User: How does a small protein grip a site that combines exposed tryptophans, strand backbone in need of hydrogen bonds, and acidic side chains that favor water? The target is a bacterial DUF4399 domain-containing protein, and the binder is a 66-residue minibinder.

Target: MNLTSNIMAQPSAKEVRGAAPVVPVKNEPLPKLFVYPPLAGPLKLGQVVIQYRADNVHFVPVYGVGALDVSPRVGHVHVTVDNAAWHWADASGEPIILNGFLPGKHTVLIELADPTHKIIDSKEVSFIIPDVKKG

Starting binder: MKKTTIEIIFDEDDKEFPDEIIINKEERVLVFEDKDGDEFEVPFAKGTIISFGQEDGKLKITLTKP

Folding the sequences together gives this model.
Amino acid sequence: MNLTSNIMAQPSAKEVRGAAPVVPVKNEPLPKLFVYPPLAGPLKLGQVVIQYRADNVHFVPVYGVGALDVSPRVGHVHVTVDNAAWHWADASGEPIILNGFLPGKHTVLIELADPTHKIIDSKEVSFIIPDVKKG
Amino acid sequence: MKKTTIEIIFDEDDKEFPDEIIINKEERVLVFEDKDGDEFEVPFAKGTIISFGQEDGKLKITLTKP
Repeated sequence: MNLTSNIMAQPSAKEVRGAAPVVPVKNEPLPKLFVYPPLAGPLKLGQVVIQYRADNVHFVPVYGVGALDVSPRVGHVHVTVDNAAWHWADASGEPIILNGFLPGKHTVLIELADPTHKIIDSKEVSFIIPDVKKG
Repeated sequence: MKKTTIEIIFDEDDKEFPDEIIINKEERVLVFEDKDGDEFEVPFAKGTIISFGQEDGKLKITLTKP
């Protein structure tokens, strides 16, 4: 057992997430993330399919400071499920497909990130995984 | 029927927990980058289901080709 201080409760983590989504190239419109509600059809069967898109950011799997000055601007998303302490990165722009949720309320946080993993914008979706009755 | 499962486990309080986990869908690889900038790649086949689970201080990533 690690004697871990409550790092997640430190104001800096919350303040960083809430305070600094936009420090962009001045000659381009500000980036914006759009996340859609999970598709209703799959959700009835316990599968979460989340579509998303971004204005003023092109999804390309390139990383590092050398990609910051590319025009049109490039980036990716970070995905966090149920407020986990970890996330994964995905630059495909393809819908996020998640399975294996227990019935009940869940959340998915999707964050638009620049190639150095700095967060530009974020959206959270909540949904309820139903019990299957037709079966 | 052939089912392929790969399981990758990290202890969350381990010093070697990955700094970044990247799903590259174009190249079909998972990329794990540690604090030293070293990368570990796990390729996956088209149609693979990637599952993330957390239990007892462990992050478990499962790759399953149904």

Advisor: It has to cover the rings while leaving the polar groups with partners. All structures and outcomes here, whether gains, losses or no change, are computational predictions, not measurements.

At the start, binder Ile21 and Ile23 pair through their backbones with target Ala89. Binder Phe17, Phe52, Gln54 and Leu59 gather around target Trp86, while Ile21, Ile23 and Phe52 cover target Trp88. Binder Lys25 reaches target Asp90.

User: What does the swap Asp19Ile do, in the binder's second strand?

Advisor: It is expected to enhance affinity greatly, and it becomes the running best. Neither side chain holds a steady contact with the target, but the pose shifts. Binder Phe10 now meets target Trp86, Phe17 meets Ala85 and Asn24 meets Pro61, while binder Ile22 leaves target Tyr63. The benefit may be indirect, since branched isoleucine favors strand geometry much more than aspartate does.

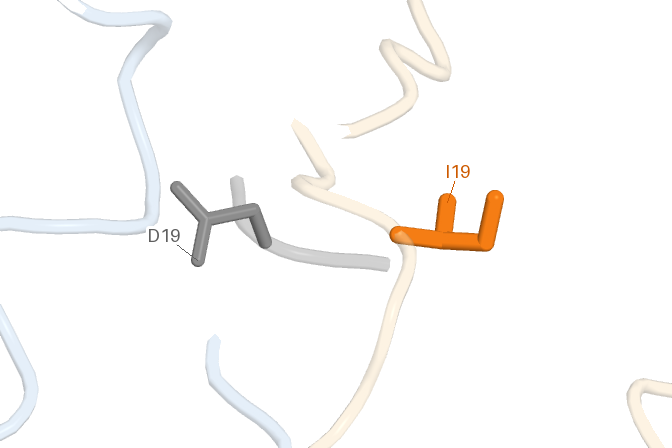
Asp19Ile, with the old binder laid onto the new pose, old side chain gray and new orange; target residues would be blue, but none is near enough to draw. Each close-up shows one of several predicted models, with close polar atoms joined by dashes; the text goes by what most predictions agree on, which may be fewer bonds.

User: Building on that, what about Lys25Arg, in the loop after that strand?

Advisor: The model finds this more likely to bind, so the running best now carries both swaps. Lysine lies against target Ser92 and Glu94, forming a salt bridge with the latter. Arginine touches both too, but bridges to Asp90 and hydrogen bonds to Ser92.

Further along, the backbone of binder Ile19 gains hydrogen bonds to target His87, and binder Glu20 gains one too, while the new Phe10, Phe17 and Asn24 contacts from the previous step disappear. Arginine's flat, polar tip may suit this patch, though with so much rearranging, no single bond can take the credit.

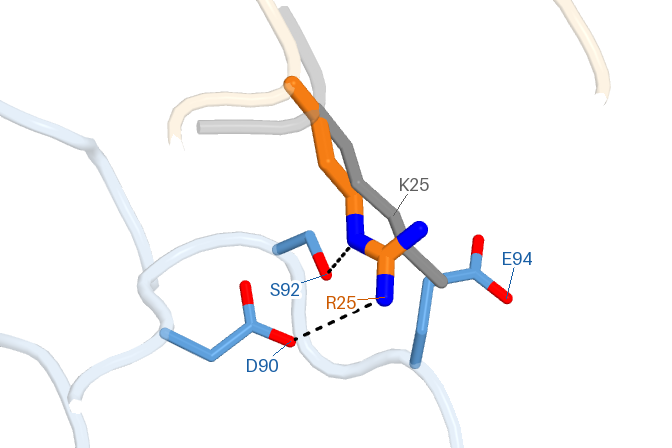
Lys25Arg beside target Asp90, Ser92 and Glu94.

User: How does Leu59Ala fare, in the sixth strand?

Advisor: It is predicted to be very damaging. Alanine still touches target Trp86, and binder Ile21 now does too, but Ile19 loses its hydrogen bonds to target His87. A methyl group probably leaves unfilled space beside the tryptophan, letting the surroundings shift. Leucine stays.

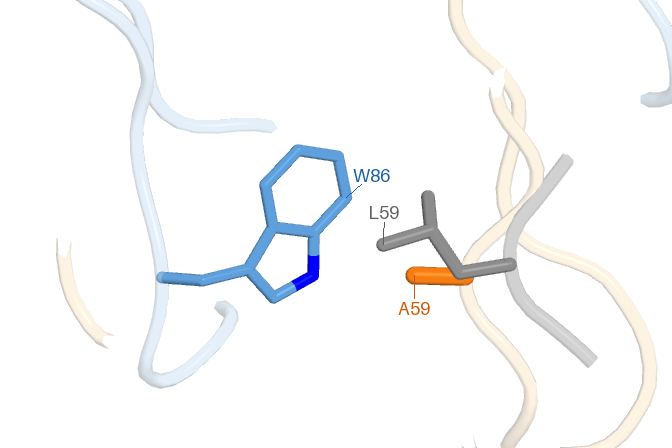
Leu59Ala next to target Trp86.

User: And the loop swap Glu26Thr?

Advisor: It is predicted to be tolerated, with no clear gain, so the running best is unchanged. Glutamate rests against target Pro61, which the shorter threonine only grazes. That contact seems to contribute little.

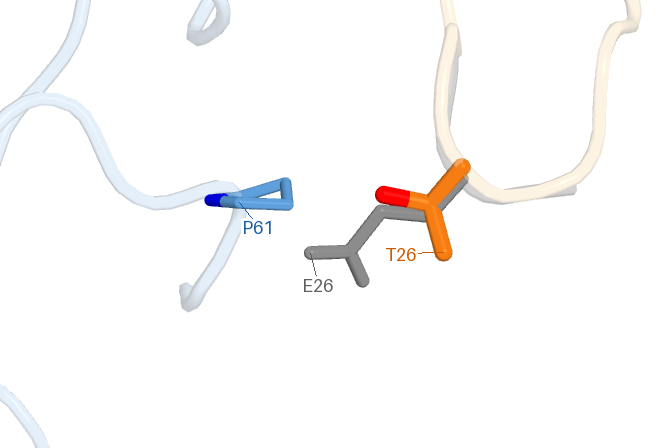
Glu26Thr near target Pro61.

User: What happens when a loop charge is reversed, with Glu16Lys?

Advisor: Expected affinity stays about level, and the swap is not kept. Neither residue makes a lasting contact with the target, which plausibly explains why the sign of the charge matters so little here.

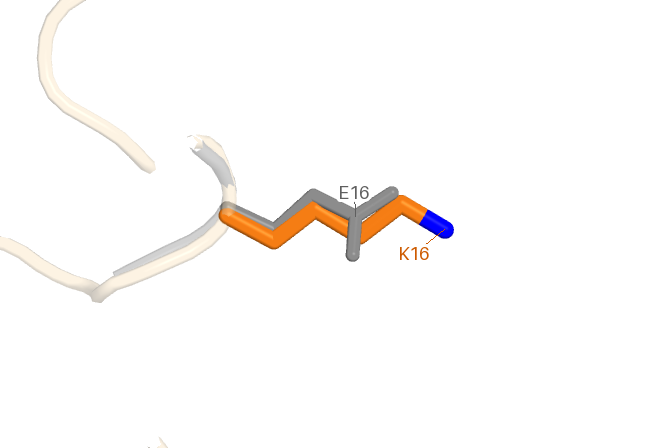
Glu16Lys, with no target residue close enough to draw.

User: What does Arg25Phe bring?

Advisor: The design is far less likely to bind, by the model, so arginine remains. Its salt bridge to target Asp90 and hydrogen bond to Ser92 are beyond phenylalanine's chemistry, and a bulky nonpolar ring is probably a poor neighbor for this acidic patch. No reliable pose emerges, however, so the ring's actual contacts are unknown.

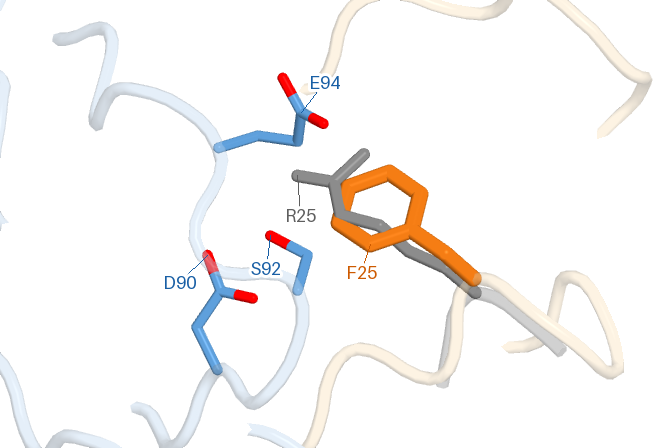
Arg25Phe with target Asp90, Ser92 and Glu94.

User: Back in the second strand, how about Ile22Lys?

Advisor: This is computed to be neutral, leaving the running best as it is. Both residues merely brush target Ala89. Side chains alternate faces along a strand, so position 22 presumably points away from the surface where binder Ile21 and Ile23 cover target Trp88, and has room for a charge.

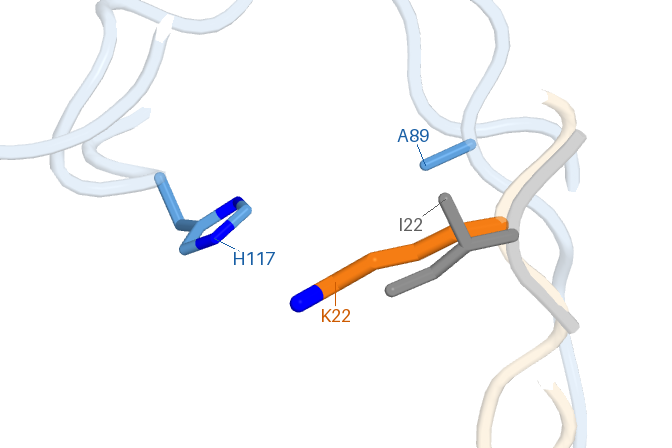
Ile22Lys near target Ala89 and His117.

User: What about exchanging isomers, with Leu59Ile?

Advisor: That is expected to reduce affinity, and it is set aside. Isoleucine keeps the contact with target Trp86. Binder Ile22 and Ser51 pick up contacts with target Tyr63 and Asn99, respectively, but Ile19 gives up its bond to the side chain of target His87. Since size is unchanged, the likely cause is shape: isoleucine branches nearer the backbone.

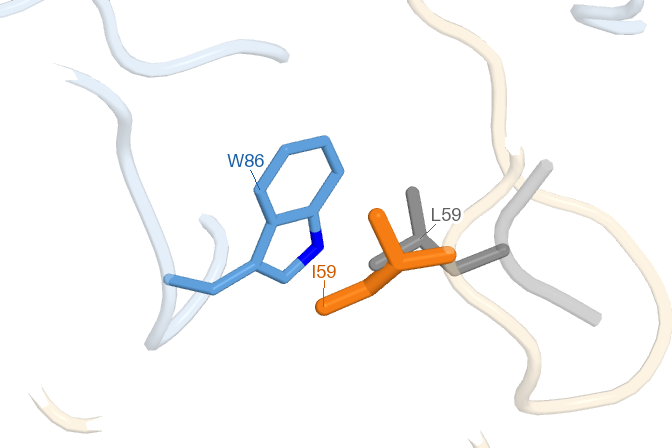
Leu59Ile beside target Trp86.

User: With Arg25 in place, what does Ile19Asp do?

Advisor: The reversal is computed to be strongly unfavorable, so Ile19 is retained. Aspartate preserves the backbone pairing with target His87, but the bond from its backbone to the histidine side chain is lost. Isoleucine is thus preferred with either lysine or arginine at 25, which fits a role in shaping the binder's strand.

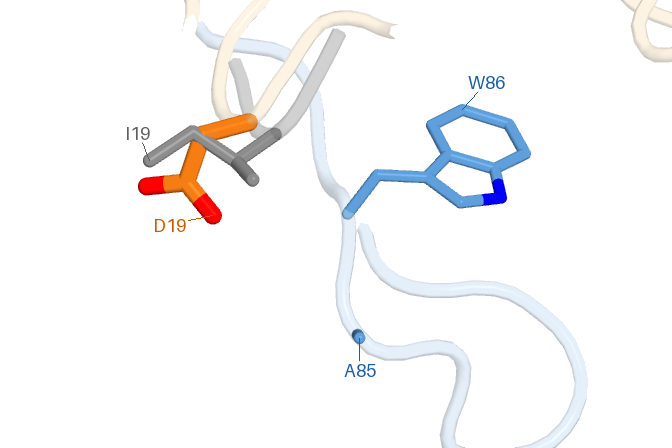
Ile19Asp near target Ala85 and Trp86.

User: And Phe17Gln, in the loop leading into that strand?

Advisor: By the model, binding becomes much less likely, and the swap is dropped. Phenylalanine lies against target Trp86. Glutamine touches that ring too, and adds hydrogen bonds to the backbone and side chain of target His87, while binder Phe10 also reaches Trp86. Yet binder Ile19 loses its bonds to His87, and Glu20 no longer leans on it. The new polar contacts seem to displace existing ones while sacrificing aromatic cover for the tryptophan.

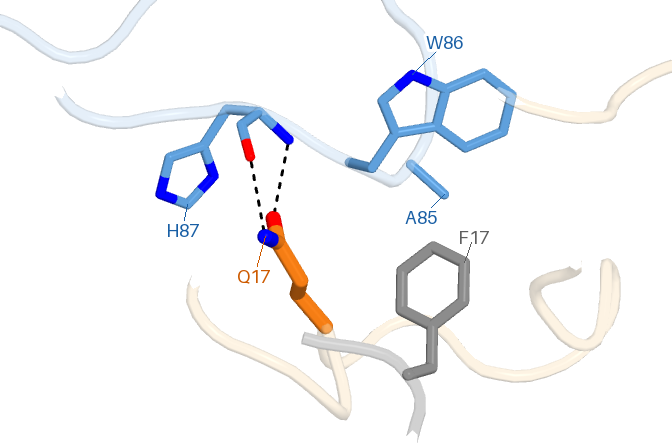
Phe17Gln, with the old binder laid onto the new pose, beside target Ala85, Trp86 and His87.

User: What comes of a larger residue at 59, Leu59Phe?

Advisor: A large drop in affinity is expected, so leucine is kept. Phenylalanine contacts target Trp86, but binder Gln54 loses both its hydrogen bond and its packing with that residue, and Ile19 loses its bond to the target's His87 side chain. The bigger ring probably crowds its neighbors.

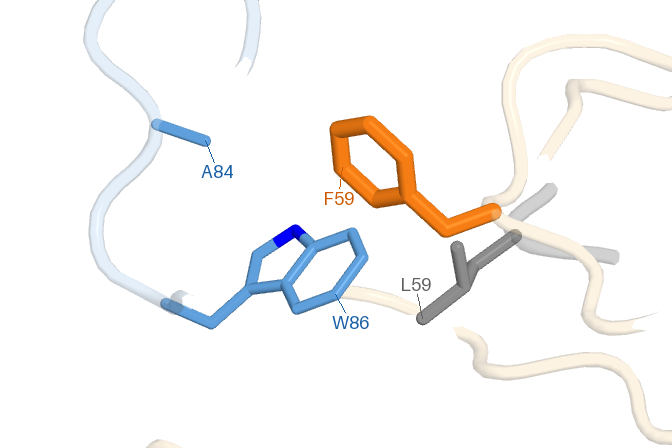
Leu59Phe with target Ala84 and Trp86.

User: Turning to the fifth strand, how does Gln54Asp do?

Advisor: It is predicted to be highly damaging and goes no further. Glutamine hydrogen bonds to target Trp86 and nestles against both Trp86 and Phe101. Aspartate keeps only the Phe101 contact. Binder Ile19 and Glu20 each lose a bond to target His87, and binder Glu55 parts from target Leu102. Shorter reach, added charge or both could be responsible.

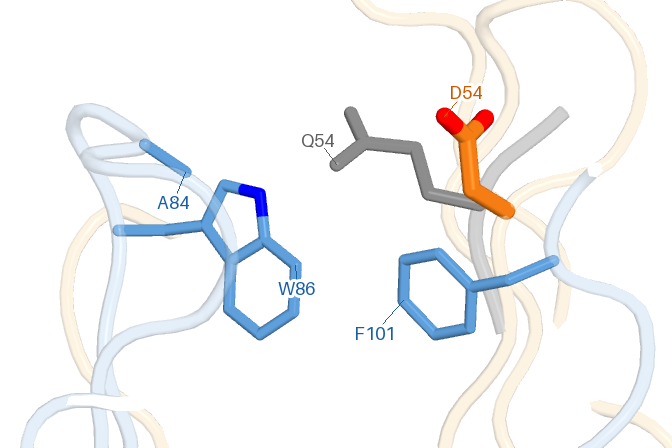
Gln54Asp among target Ala84, Trp86 and Phe101.

User: And the uncharged counterpart, Gln54Asn?

Advisor: This too is computed to be very unfavorable, and glutamine stays. Asparagine has no hold on target Trp86 and only skims Asn99, Gly100 and Phe101. The binder's Glu20 bond to His87 and Glu55 contact with Leu102 vanish again. Because the amide is retained, the missing methylene looks sufficient to explain the loss.

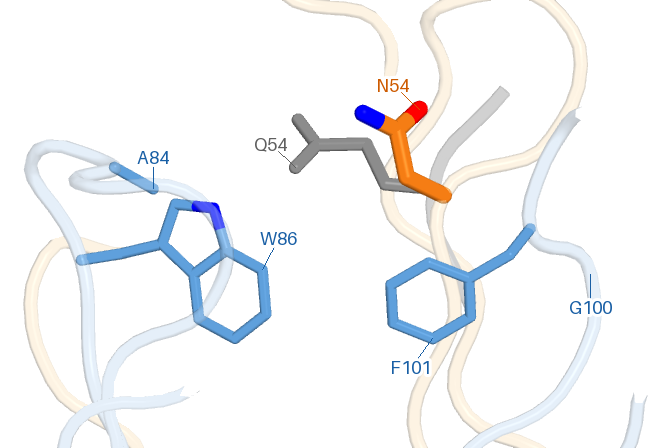
Gln54Asn among target Ala84, Trp86, Gly100 and Phe101.

User: In the same strand, what about Phe52Ile?

Advisor: The model makes it far less likely to bind, and it is not adopted. Like phenylalanine, isoleucine touches target Trp86 and Trp88 and pairs through its backbone with Ile97 and Asn99. Only binder Ile19's bond to the target's His87 side chain goes, so the contacts hardly explain so large an effect. A broad aromatic face may simply fill the space by the tryptophans better.

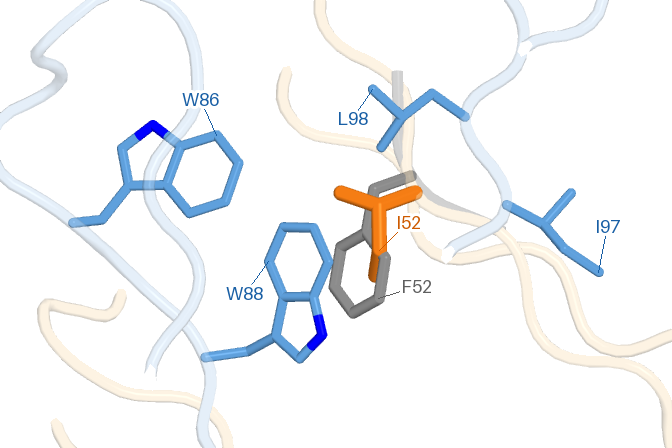
Phe52Ile with target Trp86, Trp88, Ile97 and Leu98.

User: What does Gln54Glu do, changing charge at the same length?

Advisor: It is computed to be unfavorable, though less so than the shorter residues, and the running best stands. Glutamate keeps the hydrogen bond to target Trp86 and the packing against Trp86 and Phe101. Length therefore seems to secure the contacts, while the remaining penalty may come from taking a charge out of water and placing it between aromatic rings.

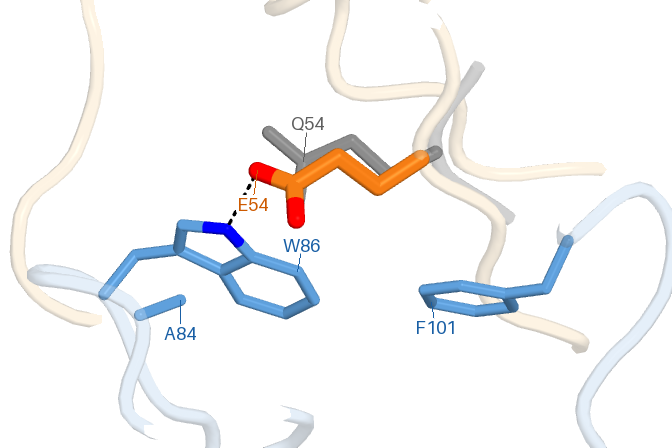
Gln54Glu among target Ala84, Trp86 and Phe101.

User: How does Leu59Val compare?

Advisor: Affinity is expected to fall, so valine is passed over. It still touches target Trp86, binder Glu12 gains a hydrogen bond and packing there, and binder Ser51 leans on target Asn99. However, binder Ile19 and Glu20 lose their hydrogen bonds to target His87. All the replacements at 59 touch Trp86, which suggests that leucine's particular size and shape matter more than contact alone.

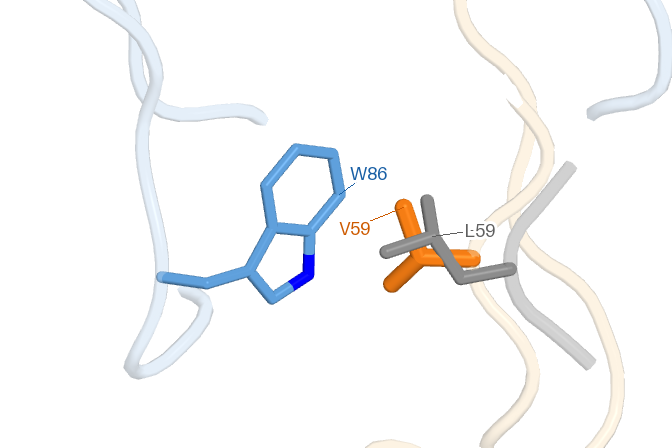
Leu59Val next to target Trp86.

User: What about Arg25Asn?

Advisor: It is predicted to be tolerated, about level with the running best, which keeps arginine. Asparagine touches only target Ser92, giving up the hydrogen bond there, the Asp90 salt bridge and the Glu94 contact. Binder Ile19 and Glu20 lose their bonds to target His87, while binder Phe10, Phe17 and Asn24 regain Trp86, Ala85 and Pro61, respectively. These contacts may compensate. The salt bridge appears dispensable, and losing the His87 bonds cannot by itself explain the declines in other steps.

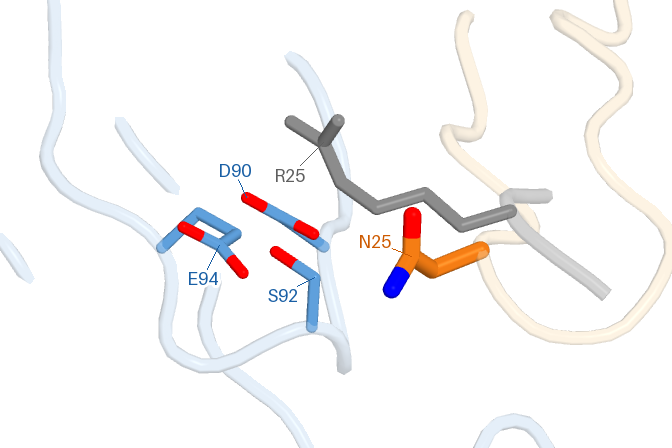
Arg25Asn beside target Asp90, Ser92 and Glu94.

User: And Gly53Pro, within the fifth strand?

Advisor: That is predicted to be severely damaging, so glycine remains. Glycine lightly touches target Asn99 and Phe101, whereas proline has no stable contact. Binder Glu20 and Ile22 find target His117 and Tyr63, but Ile19's bonds to His87 and Glu20's packing against it are lost. Proline lacks a backbone NH and restricts the chain, so it probably distorts the strand that carries Phe52 and Gln54.

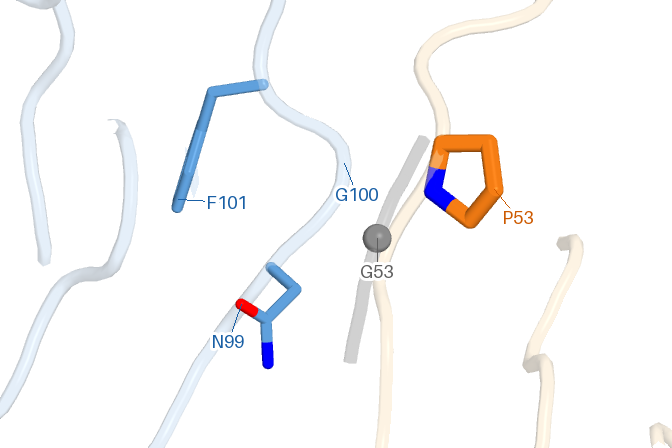
Gly53Pro near target Asn99, Gly100 and Phe101.

User: What does Ile21Thr do?

Advisor: It is expected to reduce affinity sharply and is not carried forward. Threonine preserves the backbone pairing with target His87 and Ala89 and still touches Trp88. Elsewhere, binder Gln54 leaves target Phe101 and Glu55 leaves Leu102. Both isoleucine and threonine are branched and suit strands, so the likely cost is a smaller, polar side chain where the tryptophan favors hydrocarbon.

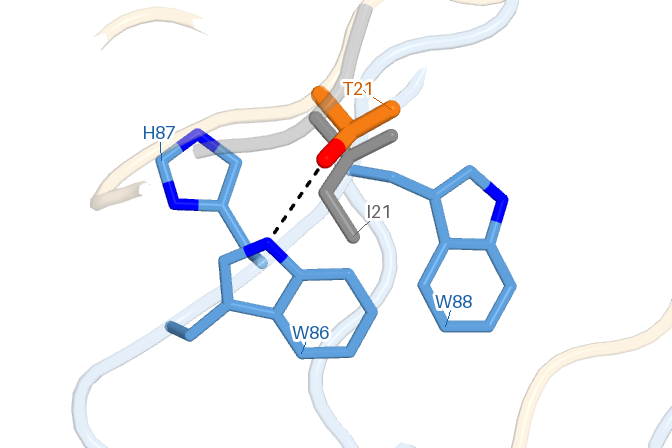
Ile21Thr with target Trp86, His87 and Trp88.

User: Which design comes out best overall?

Advisor: It is Asp19Ile + Lys25Arg, which the model finds far more likely to bind than the start, with a confidently predicted interface.

Final binder: MKKTTIEIIFDEDDKEFPIEIIINREERVLVFEDKDGDEFEVPFAKGTIISFGQEDGKLKITLTKP

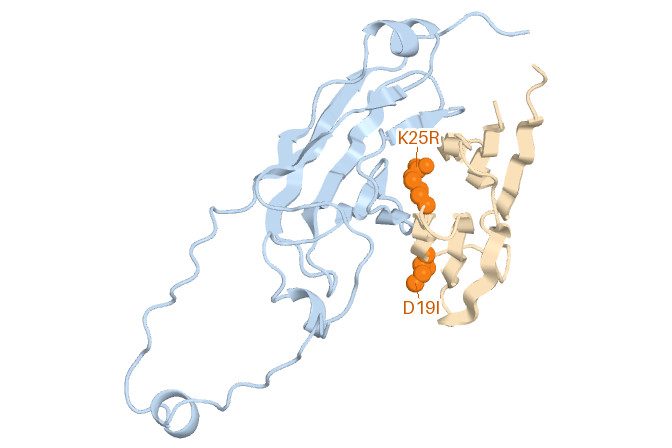
The whole final complex, target pale blue and binder pale orange, with the changed side chains, Ile19 and Arg25, as orange spheres.

User: So what does this target want from a binder?

Advisor: The predictions favor backbone pairing on both sides of a well-covered pair of tryptophans. Binder Ile19, Ile21 and Ile23 pair with the target strand at His87 and Ala89, while binder Phe52 pairs with target Ile97 and Asn99. Around target Trp86 and Trp88, the preferred binder side chains are aromatic at 17 and 52, branched and nonpolar at 21, and leucine specifically at 59. Position 54 favors glutamine, neutral and long enough to hydrogen bond to Trp86.

At binder position 19, strand-forming isoleucine is favored even though its contacts run through the backbone. At 25, facing the target's acidic loop region, arginine and asparagine do about equally well and lysine less well. Positions 16, 22 and 26 accept the swaps tried.

The predictions argue against aspartate at 19, phenylalanine at 25, proline at 53, polar replacements at 17 or 21, isoleucine at 52, a shorter or charged residue at 54, and any of the tested changes in size or branching at 59.